Side-chain replacements in a minibinder against ribosomal protein uS10

The target is uS10, a protein of the small ribosomal subunit. Its sequence is: MKQQKQKIRIRLKGFDQGQLDRSTADIVETAKRTGARVVGPIPLPTKREVYTVLRSPHVDKKSREQFEIRTHKRLVDILDPTGKTIDALKMLALPAGVDIKIKAA

The binder is a helical miniprotein of 72 residues, with this starting sequence: MPEELREFLRLAEDFRQAVRQGDARVATAVFNYLIYYARTDASSPARERRRMGRIRKLEPLLRRFIERAARA

Computed backbone of the complex, before any changes:
């Protein structure tokens, strides 16, 4: 008979570091409260995107503008999640600025 | 490509990216997680040894990065 450990890997992304870290902490607390074990949260490299826009029909270096978008990322492993753990995570309210992807590993 | 190898390579790239960004805290955190991942996700001692061998190739990058940061 083959028994495999259940593991859930959650990847979180967001533009606001504070909001992302609060949401990550909520996930961690929820998992621990329901009897699961947690590894992390692990910070992942920030994605940085830079856009350049010319503001004038005349080419003038002083009229250029640059915009930077940073996407912060976190990783959390939840070990041996129970049915309570999964239900509680489904009930957890996350802000619209936080995107999550969940994989069973 | 097996899913386990794909995930390992993704994490190894995350480590390299953190080193390129000069982020010592992220680089160290990802490196330590790779060690954990190799030990807990291995189905055999041979697989664990192979994964640990791949991780050891990344250690010189972390060491040089920490040494460079200490010179600041």
């Amino acid at each position: 008979m083959k028994q495999q450990k259940q593991k859930i890997r959650i990847r979180l992304k967001g533009f606001d570091q504070g909001q992302l870290d609060r949401s990550t902490a909520d996930i961690v607390e929820t998992a621990k409260r329901t009897g699961a074990r947690v590894v992390g949260p692990i910070p992942l490299p920030t994605k940085r995107e830079v856009y350049t826009v010319l503001r004038s029909p005349h080419v003038d270096k002083k009229s250029r503008e640059q915009f930077e978008i940073r996407t912060h990322k976190r990783l959390v492993d939840i070990l041996d999640p129970t049915g309570k753990t999964i239900d509680a995570l489904k009930m957890l309210a996350l802000p619209a600025g936080v995107d999550i992807k969940i994989k069973a590993a | 490509m097996p899913e386990e190898l794909r995930e390992f390579l993704r994490l190894a790239e995350d480590f390299r990216q953190a080193v390129r960004q000069g982020d010592a805290r992220v680089a160290t955190a990802v490196f330590n997680y790779l060690i954990y991942y190799a030990r807990t996700d291995a189905s055999s001692p041979a697989r664990e040894r192979r994964r640990m061998g791949r991780i050891r190739k990344l250690e010189p990058l972390l060491r040089r990065f920490i040494e460079r940061a200490a010179r600041a």

The site on the target combines strands bearing the basic residues Lys7, Arg9, Arg11 and Lys103 with a largely nonpolar loop running from Ile42 to Thr46. Val39, Leu75 and Asp77 also contribute from the strands. Binder helix 1 faces the arginines and Pro45, while helix 2 covers the loop and the adjoining strand surface. All structures and binding outcomes here are computed predictions, not experimental measurements. Each design is compared with its parent, the best design up to that point.

Design 1 combines Glu7Asp and Asp14Met, which in silico should greatly lower affinity. In the parent, Glu7 forms salt bridges with target Arg9 and Arg11, and Asp14 rests against target Pro45. The variant cannot be placed reliably on the target. A shorter acid may fall short of the arginines, and methionine removes a negative charge near them.

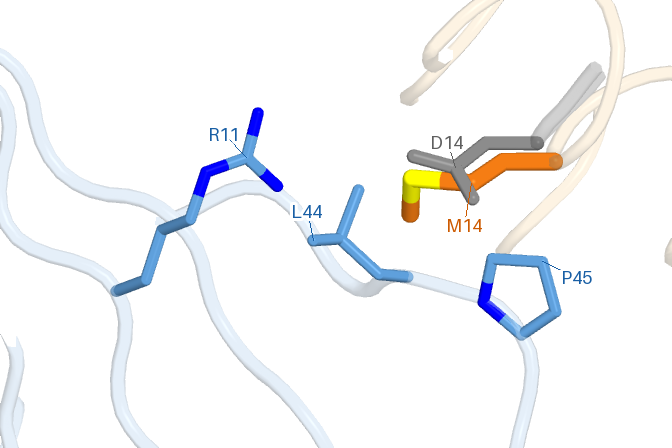
Asp14Met overlaid on the parent's pose near target Arg11, Leu44 and Pro45, with the old side chain gray, the new one orange and target residues blue. Here and below, any dashes link polar atoms that lie close in one sampled model; the description keeps to bonds found in a majority of the models.

Design 2, the Gln17Trp and Val30Leu variant, has decreased predicted affinity. The parent's Gln17 lies against target Pro45, while its Val30 only grazes target Ile42, Pro43 and Leu44. Both replacements add bulk beside this loop and may crowd it, although no dependable model of the complex is available to show this.

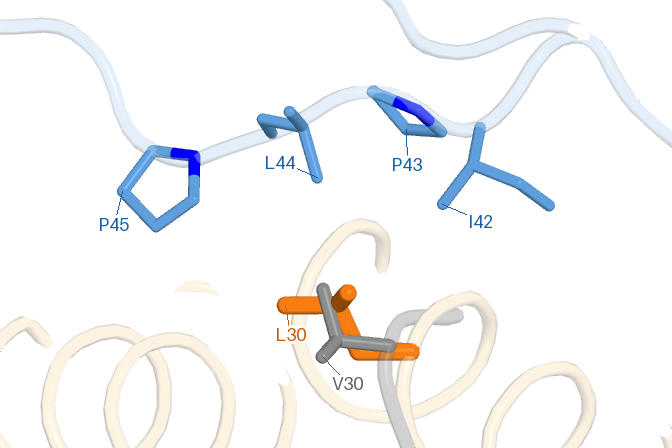
Val30Leu beside target Ile42, Pro43, Leu44 and Pro45.

Predicted affinity following Glu7Gln and Ala29Glu, in design 3, turns out much lower. Glutamine keeps the length of binder Glu7 but lacks the charge for its salt bridges. Glutamate puts a larger, charged group where binder Ala29 meets the nonpolar ring of target Pro43. Either could explain why the variant has no well-defined bound position.

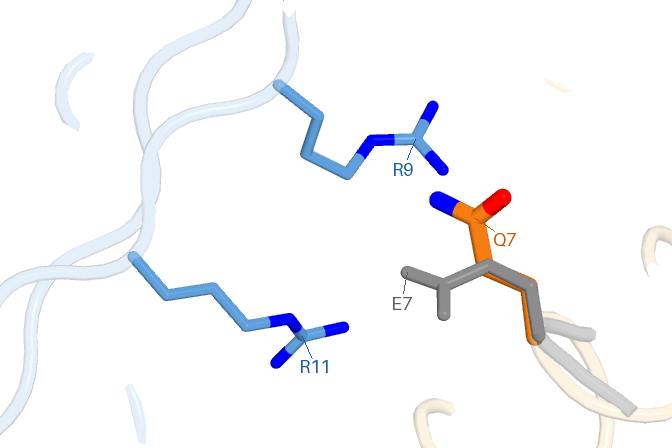
Glu7Gln overlaid on the parent's pose, with target Arg9 and Arg11.

With Val30Tyr alone, in design 4, modelled binding gets much worse. Valine's light contact with the target loop might suggest a gap to fill, yet with tyrosine the binder's placement becomes uncertain. The likely reading is that an aromatic ring does not fit here.

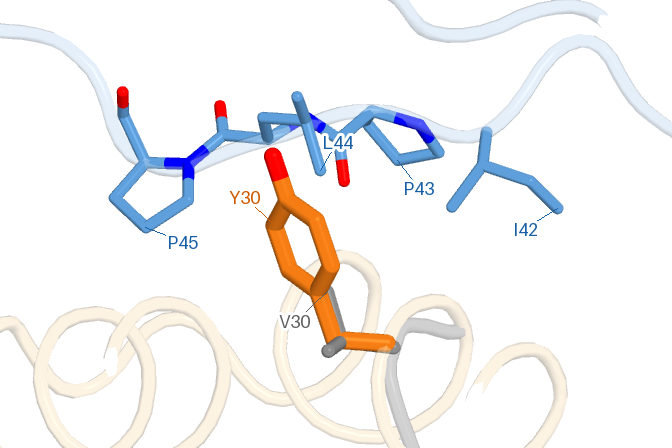
Val30Tyr overlaid on the parent's pose beside target Ile42 to Pro45.

Design 5 pairs Glu7Asp with Asp14Leu and is predicted to be strongly destabilizing for binding. As in design 1, no convincing complex forms. Leucine could in principle suit target Pro45, but any such benefit appears outweighed by shortening binder Glu7, removing the acid at position 14, or both.

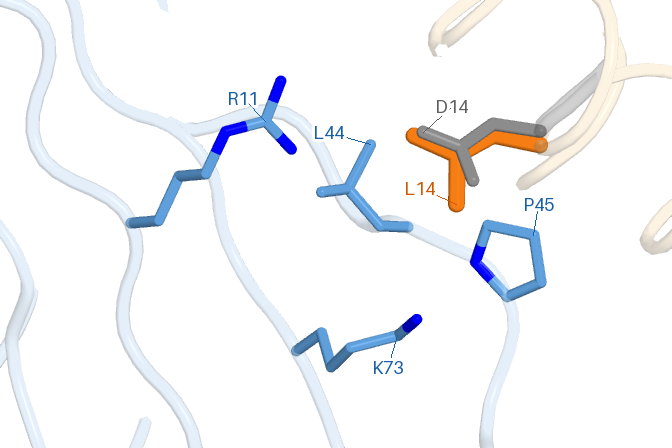
Asp14Leu overlaid on the parent's pose, with target Arg11, Leu44, Pro45 and Lys73.

In silico, Val30Glu with Tyr37Ser, design 6, should sharply lower affinity. The parent's Tyr37 lies against target Arg9, a contact that serine is probably too small to keep, and glutamate at position 30 brings a charge to the nonpolar loop. The binding mode is unresolved, and the two effects cannot be separated.

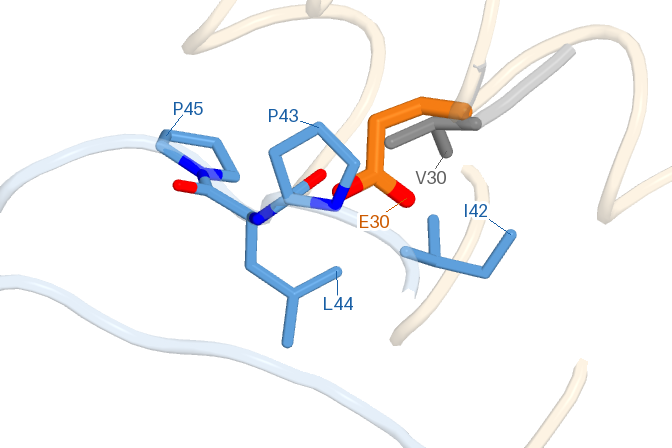
Val30Glu overlaid on the parent's pose beside target Ile42 to Pro45.

Design 7, the Glu7Arg and Asp14Gly variant, has greatly decreased computed affinity. Arginine sets a positive charge opposite target Arg9 and Arg11, presumably turning attraction into repulsion. Glycine removes the side chain that meets target Pro45 and tends to destabilize helices. No reliable bound arrangement emerges.

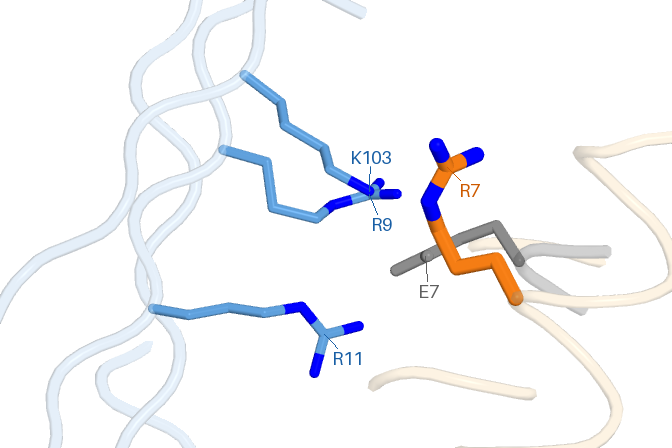
Glu7Arg overlaid on the parent's pose, with target Arg9, Arg11 and Lys103.

Expected affinity following Arg10Gln and Asp14Ile, in design 8, turns out far lower. The parent's Arg10 sits close to the like charges of target Arg11 and Lys103, so neutralizing it would seem helpful. Suspicion therefore falls on the β-branched, nonpolar isoleucine at position 14, although the variant yields no trustworthy complex and neither replacement is tested alone.

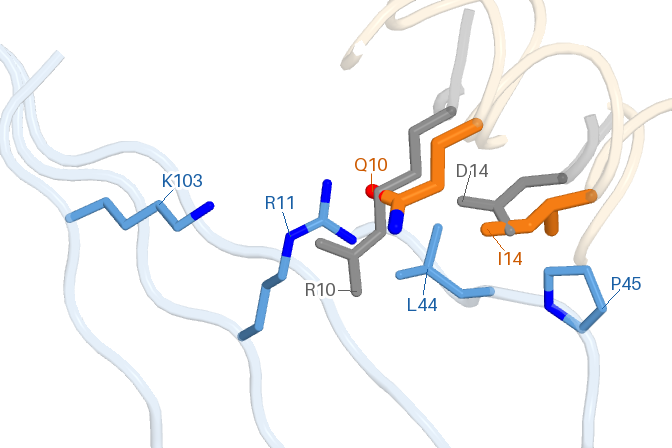
Asp14Ile and Arg10Gln overlaid on the parent's pose, with target Arg11, Leu44, Pro45 and Lys103.

With Arg10Glu and Gln17Glu, in design 9, predicted binding gets better. Where binder Arg10 faced like charges, Glu10 forms a salt bridge with target Arg11, while binder Glu17 keeps the contact that glutamine made with target Pro45. The charge reversal is the more visible explanation, but both replacements make helix 1 more acidic opposite a basic surface. Both are carried forward in the new parent.

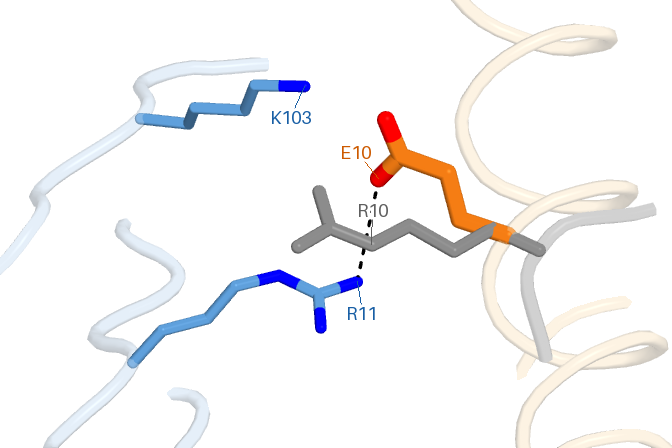
Arg10Glu with target Arg11 and Lys103.

Design 10 introduces Asp14Val and Tyr33Val, and the computed effect on binding is strongly destabilizing. In this parent, Asp14 forms a salt bridge with target Arg11 and touches Leu44 and Pro45. Binder Tyr33 nestles against target Val39, Ile42 and Leu75 and hydrogen bonds to Asp77. Valine offers neither the charge of one nor the reach and hydroxyl of the other, which may be why the variant has no clear placement.

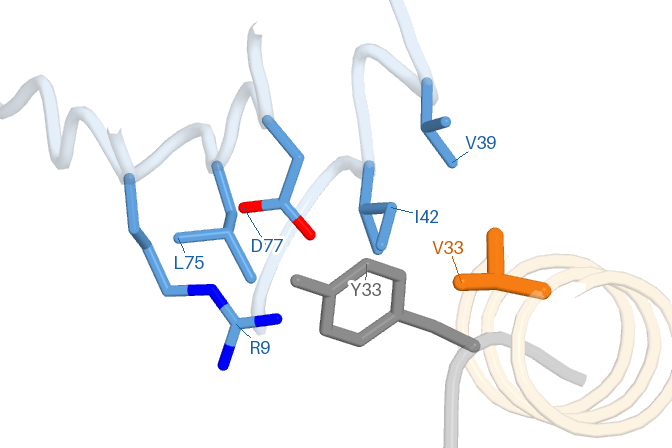
Tyr33Val with target Arg9, Val39, Ile42, Leu75 and Asp77.

In silico, Arg51Phe, design 11, should greatly raise affinity. Position 51 lies in binder helix 3, and neither side chain makes lasting contact with the target. Elsewhere, however, binder Tyr36 and Thr40 gain hydrogen bonds to target Lys7. The effect is presumably indirect: phenylalanine may improve the binder's own packing and settle the end of helix 2, and it also removes a positive charge. This design becomes the parent.

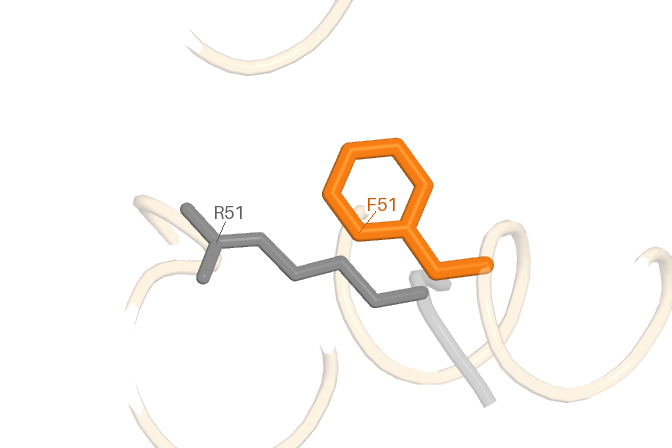
Arg51Phe, with no target residue near enough to draw.

Design 12, the Arg39Leu and Glu48Phe variant, has decreased predicted affinity. Neither binder position, in helices 2 and 3 respectively, engages the target consistently before or after, yet the hydrogen bond from binder Tyr36 to target Lys7 is lost. Exchanging these charged residues for nonpolar ones may shift the helices relative to each other.

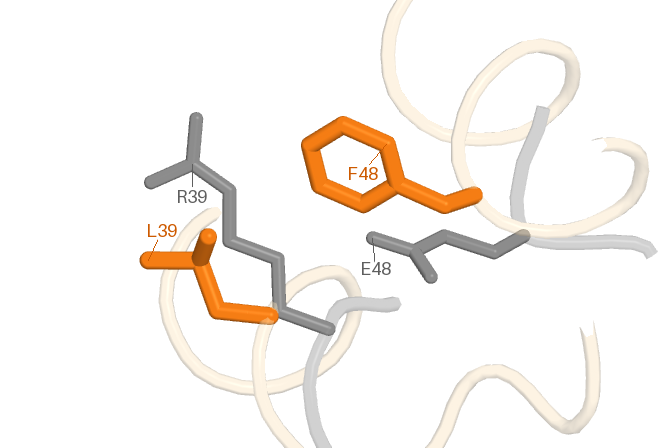
Arg39Leu and Glu48Phe, with no target residue near enough to draw.

Modelled affinity following Phe65Val and Ala72Gln, in design 13, turns out higher. Position 65 is in binder helix 3 and position 72 is at the C-terminus, and neither has a persistent partner on the target. The hydrogen bond from binder Thr40 to target Lys7 even disappears, so the contacts do not explain the gain. Both replacements pass into the new parent.

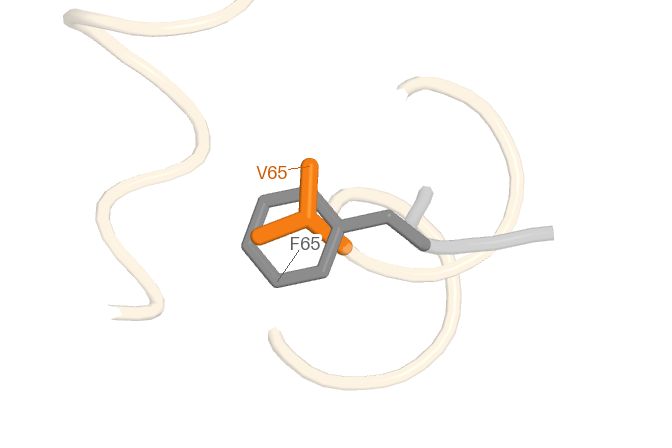
Phe65Val, with no target residue near enough to draw.

When Asp14Val and Tyr33Val are applied to this parent, in design 14, predicted binding gets much worse. Here binder Tyr33 hydrogen bonds to target Arg9 as well as Asp77, and binder Asp14 leans on target Pro45. The complex again becomes ill-defined, suggesting that the intervening gains cannot make up for losing this pair.

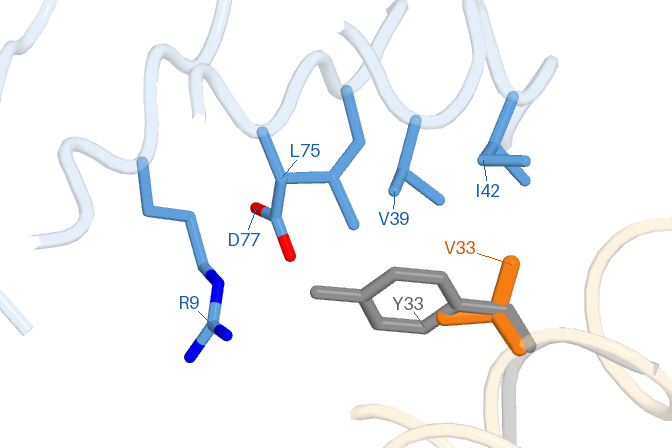
Tyr33Val overlaid on the parent's pose, with target Arg9, Val39, Ile42, Leu75 and Asp77.

Design 15 carries only Val26Asn and is computed to be strongly destabilizing for binding. Binder Val26, in helix 2, fits against target Pro43, Leu44 and Pro45, whereas asparagine retains only Pro43. The two side chains are similar in size, so the loss probably reflects a polar amide's poor match to this nonpolar surface.

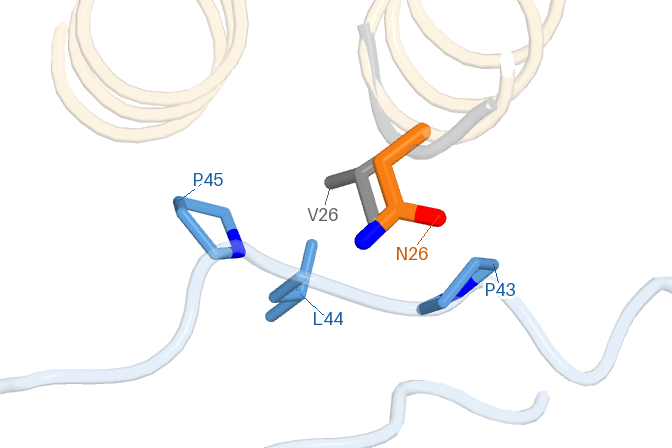
Val26Asn with target Pro43, Leu44 and Pro45.

In silico, Asp14Leu with Ala29Met, design 16, should lower affinity by a wide margin. The parent's Asp14 and Ala29 touch target Pro45 and Pro43 respectively, and the variant has no credible bound position. Methionine, like glutamate in design 3, may be too long for the space alanine occupies, though the missing aspartate could equally be responsible.

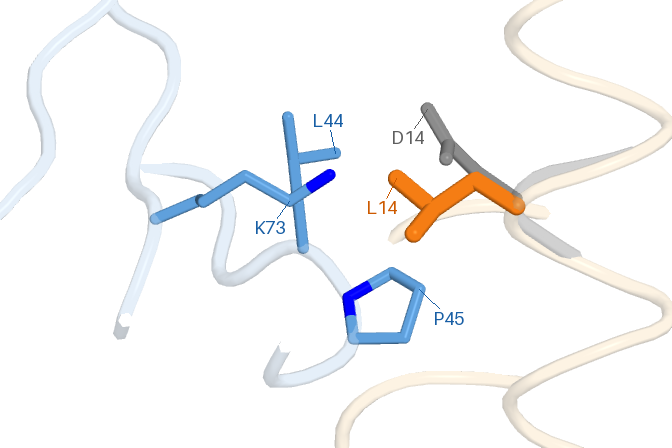
Asp14Leu overlaid on the parent's pose, with target Leu44, Pro45 and Lys73.

In design 17, the Val26Ile variant, predicted affinity is roughly maintained. Isoleucine covers target Pro43, Leu44 and Pro45 just as valine does. Taken with Val26Asn, this suggests that the position needs nonpolar character and tolerates an extra carbon without benefiting from it. The parent is retained.

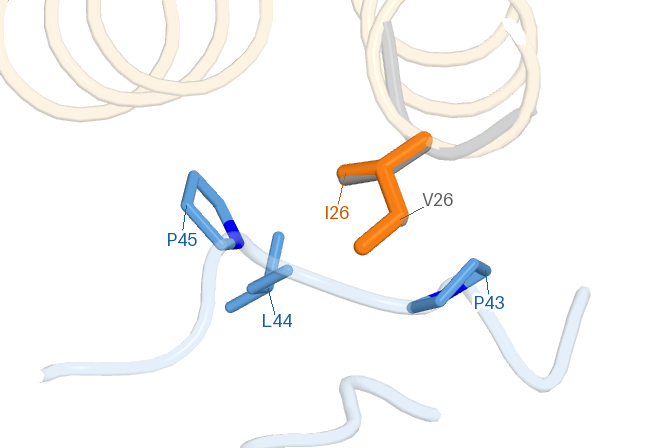
Val26Ile with target Pro43, Leu44 and Pro45.

The best design overall is design 13, which carries Arg10Glu, Gln17Glu, Arg51Phe, Phe65Val and Ala72Gln. It is predicted to bind far better than the starting design, with a confidently modelled interface. Its sequence is: MPEELREFLELAEDFREAVRQGDARVATAVFNYLIYYARTDASSPARERRFMGRIRKLEPLLRRVIERAARQ

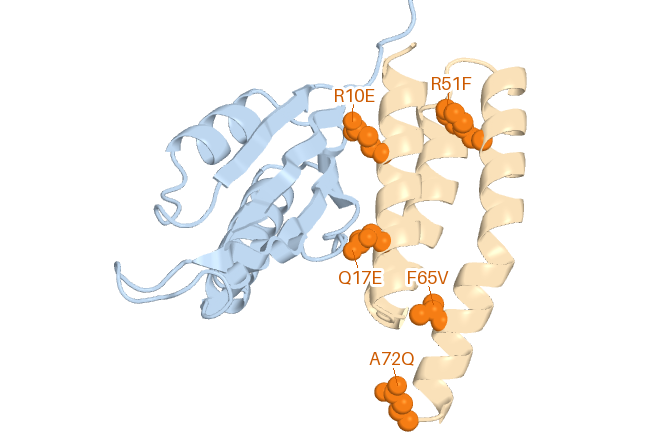
The whole final complex, with the target pale blue, the binder pale orange and side chains that differ from the start as orange spheres.

The predictions favor a binder that presents acids to the target's basic strands. In the final model, binder Glu7 forms salt bridges with target Arg9, Arg11 and Lys103, binder Glu3 with target Lys103, and binder Asp41 with target Lys7 and Arg9. Glutamates at binder positions 10 and 17 are favored as a pair, although the Glu10 salt bridge does not persist in that model. Binder Glu7 and Asp14 are best kept, since every design replacing either fares much worse, albeit always alongside a second replacement.

Against the target loop, the predictions favor compact nonpolar side chains on the binder: valine or isoleucine at 26, alanine at 29 and valine at 30. Nearby, binder Gln21 hydrogen bonds to the backbone of target Thr46. Tyrosines suit the mixed surface alongside, where binder Tyr33 combines nonpolar packing with hydrogen bonds to target Arg9 and Asp77, binder Tyr36 engages target Lys7 and Val39, and binder Tyr37 lies against target Arg9. Positions outside the interface also matter, most clearly binder Phe51. The predictions argue against positive charge opposite the target's arginines, a polar residue at binder position 26, added bulk or charge at 29 and 30, and small residues in place of Tyr33 or Tyr37.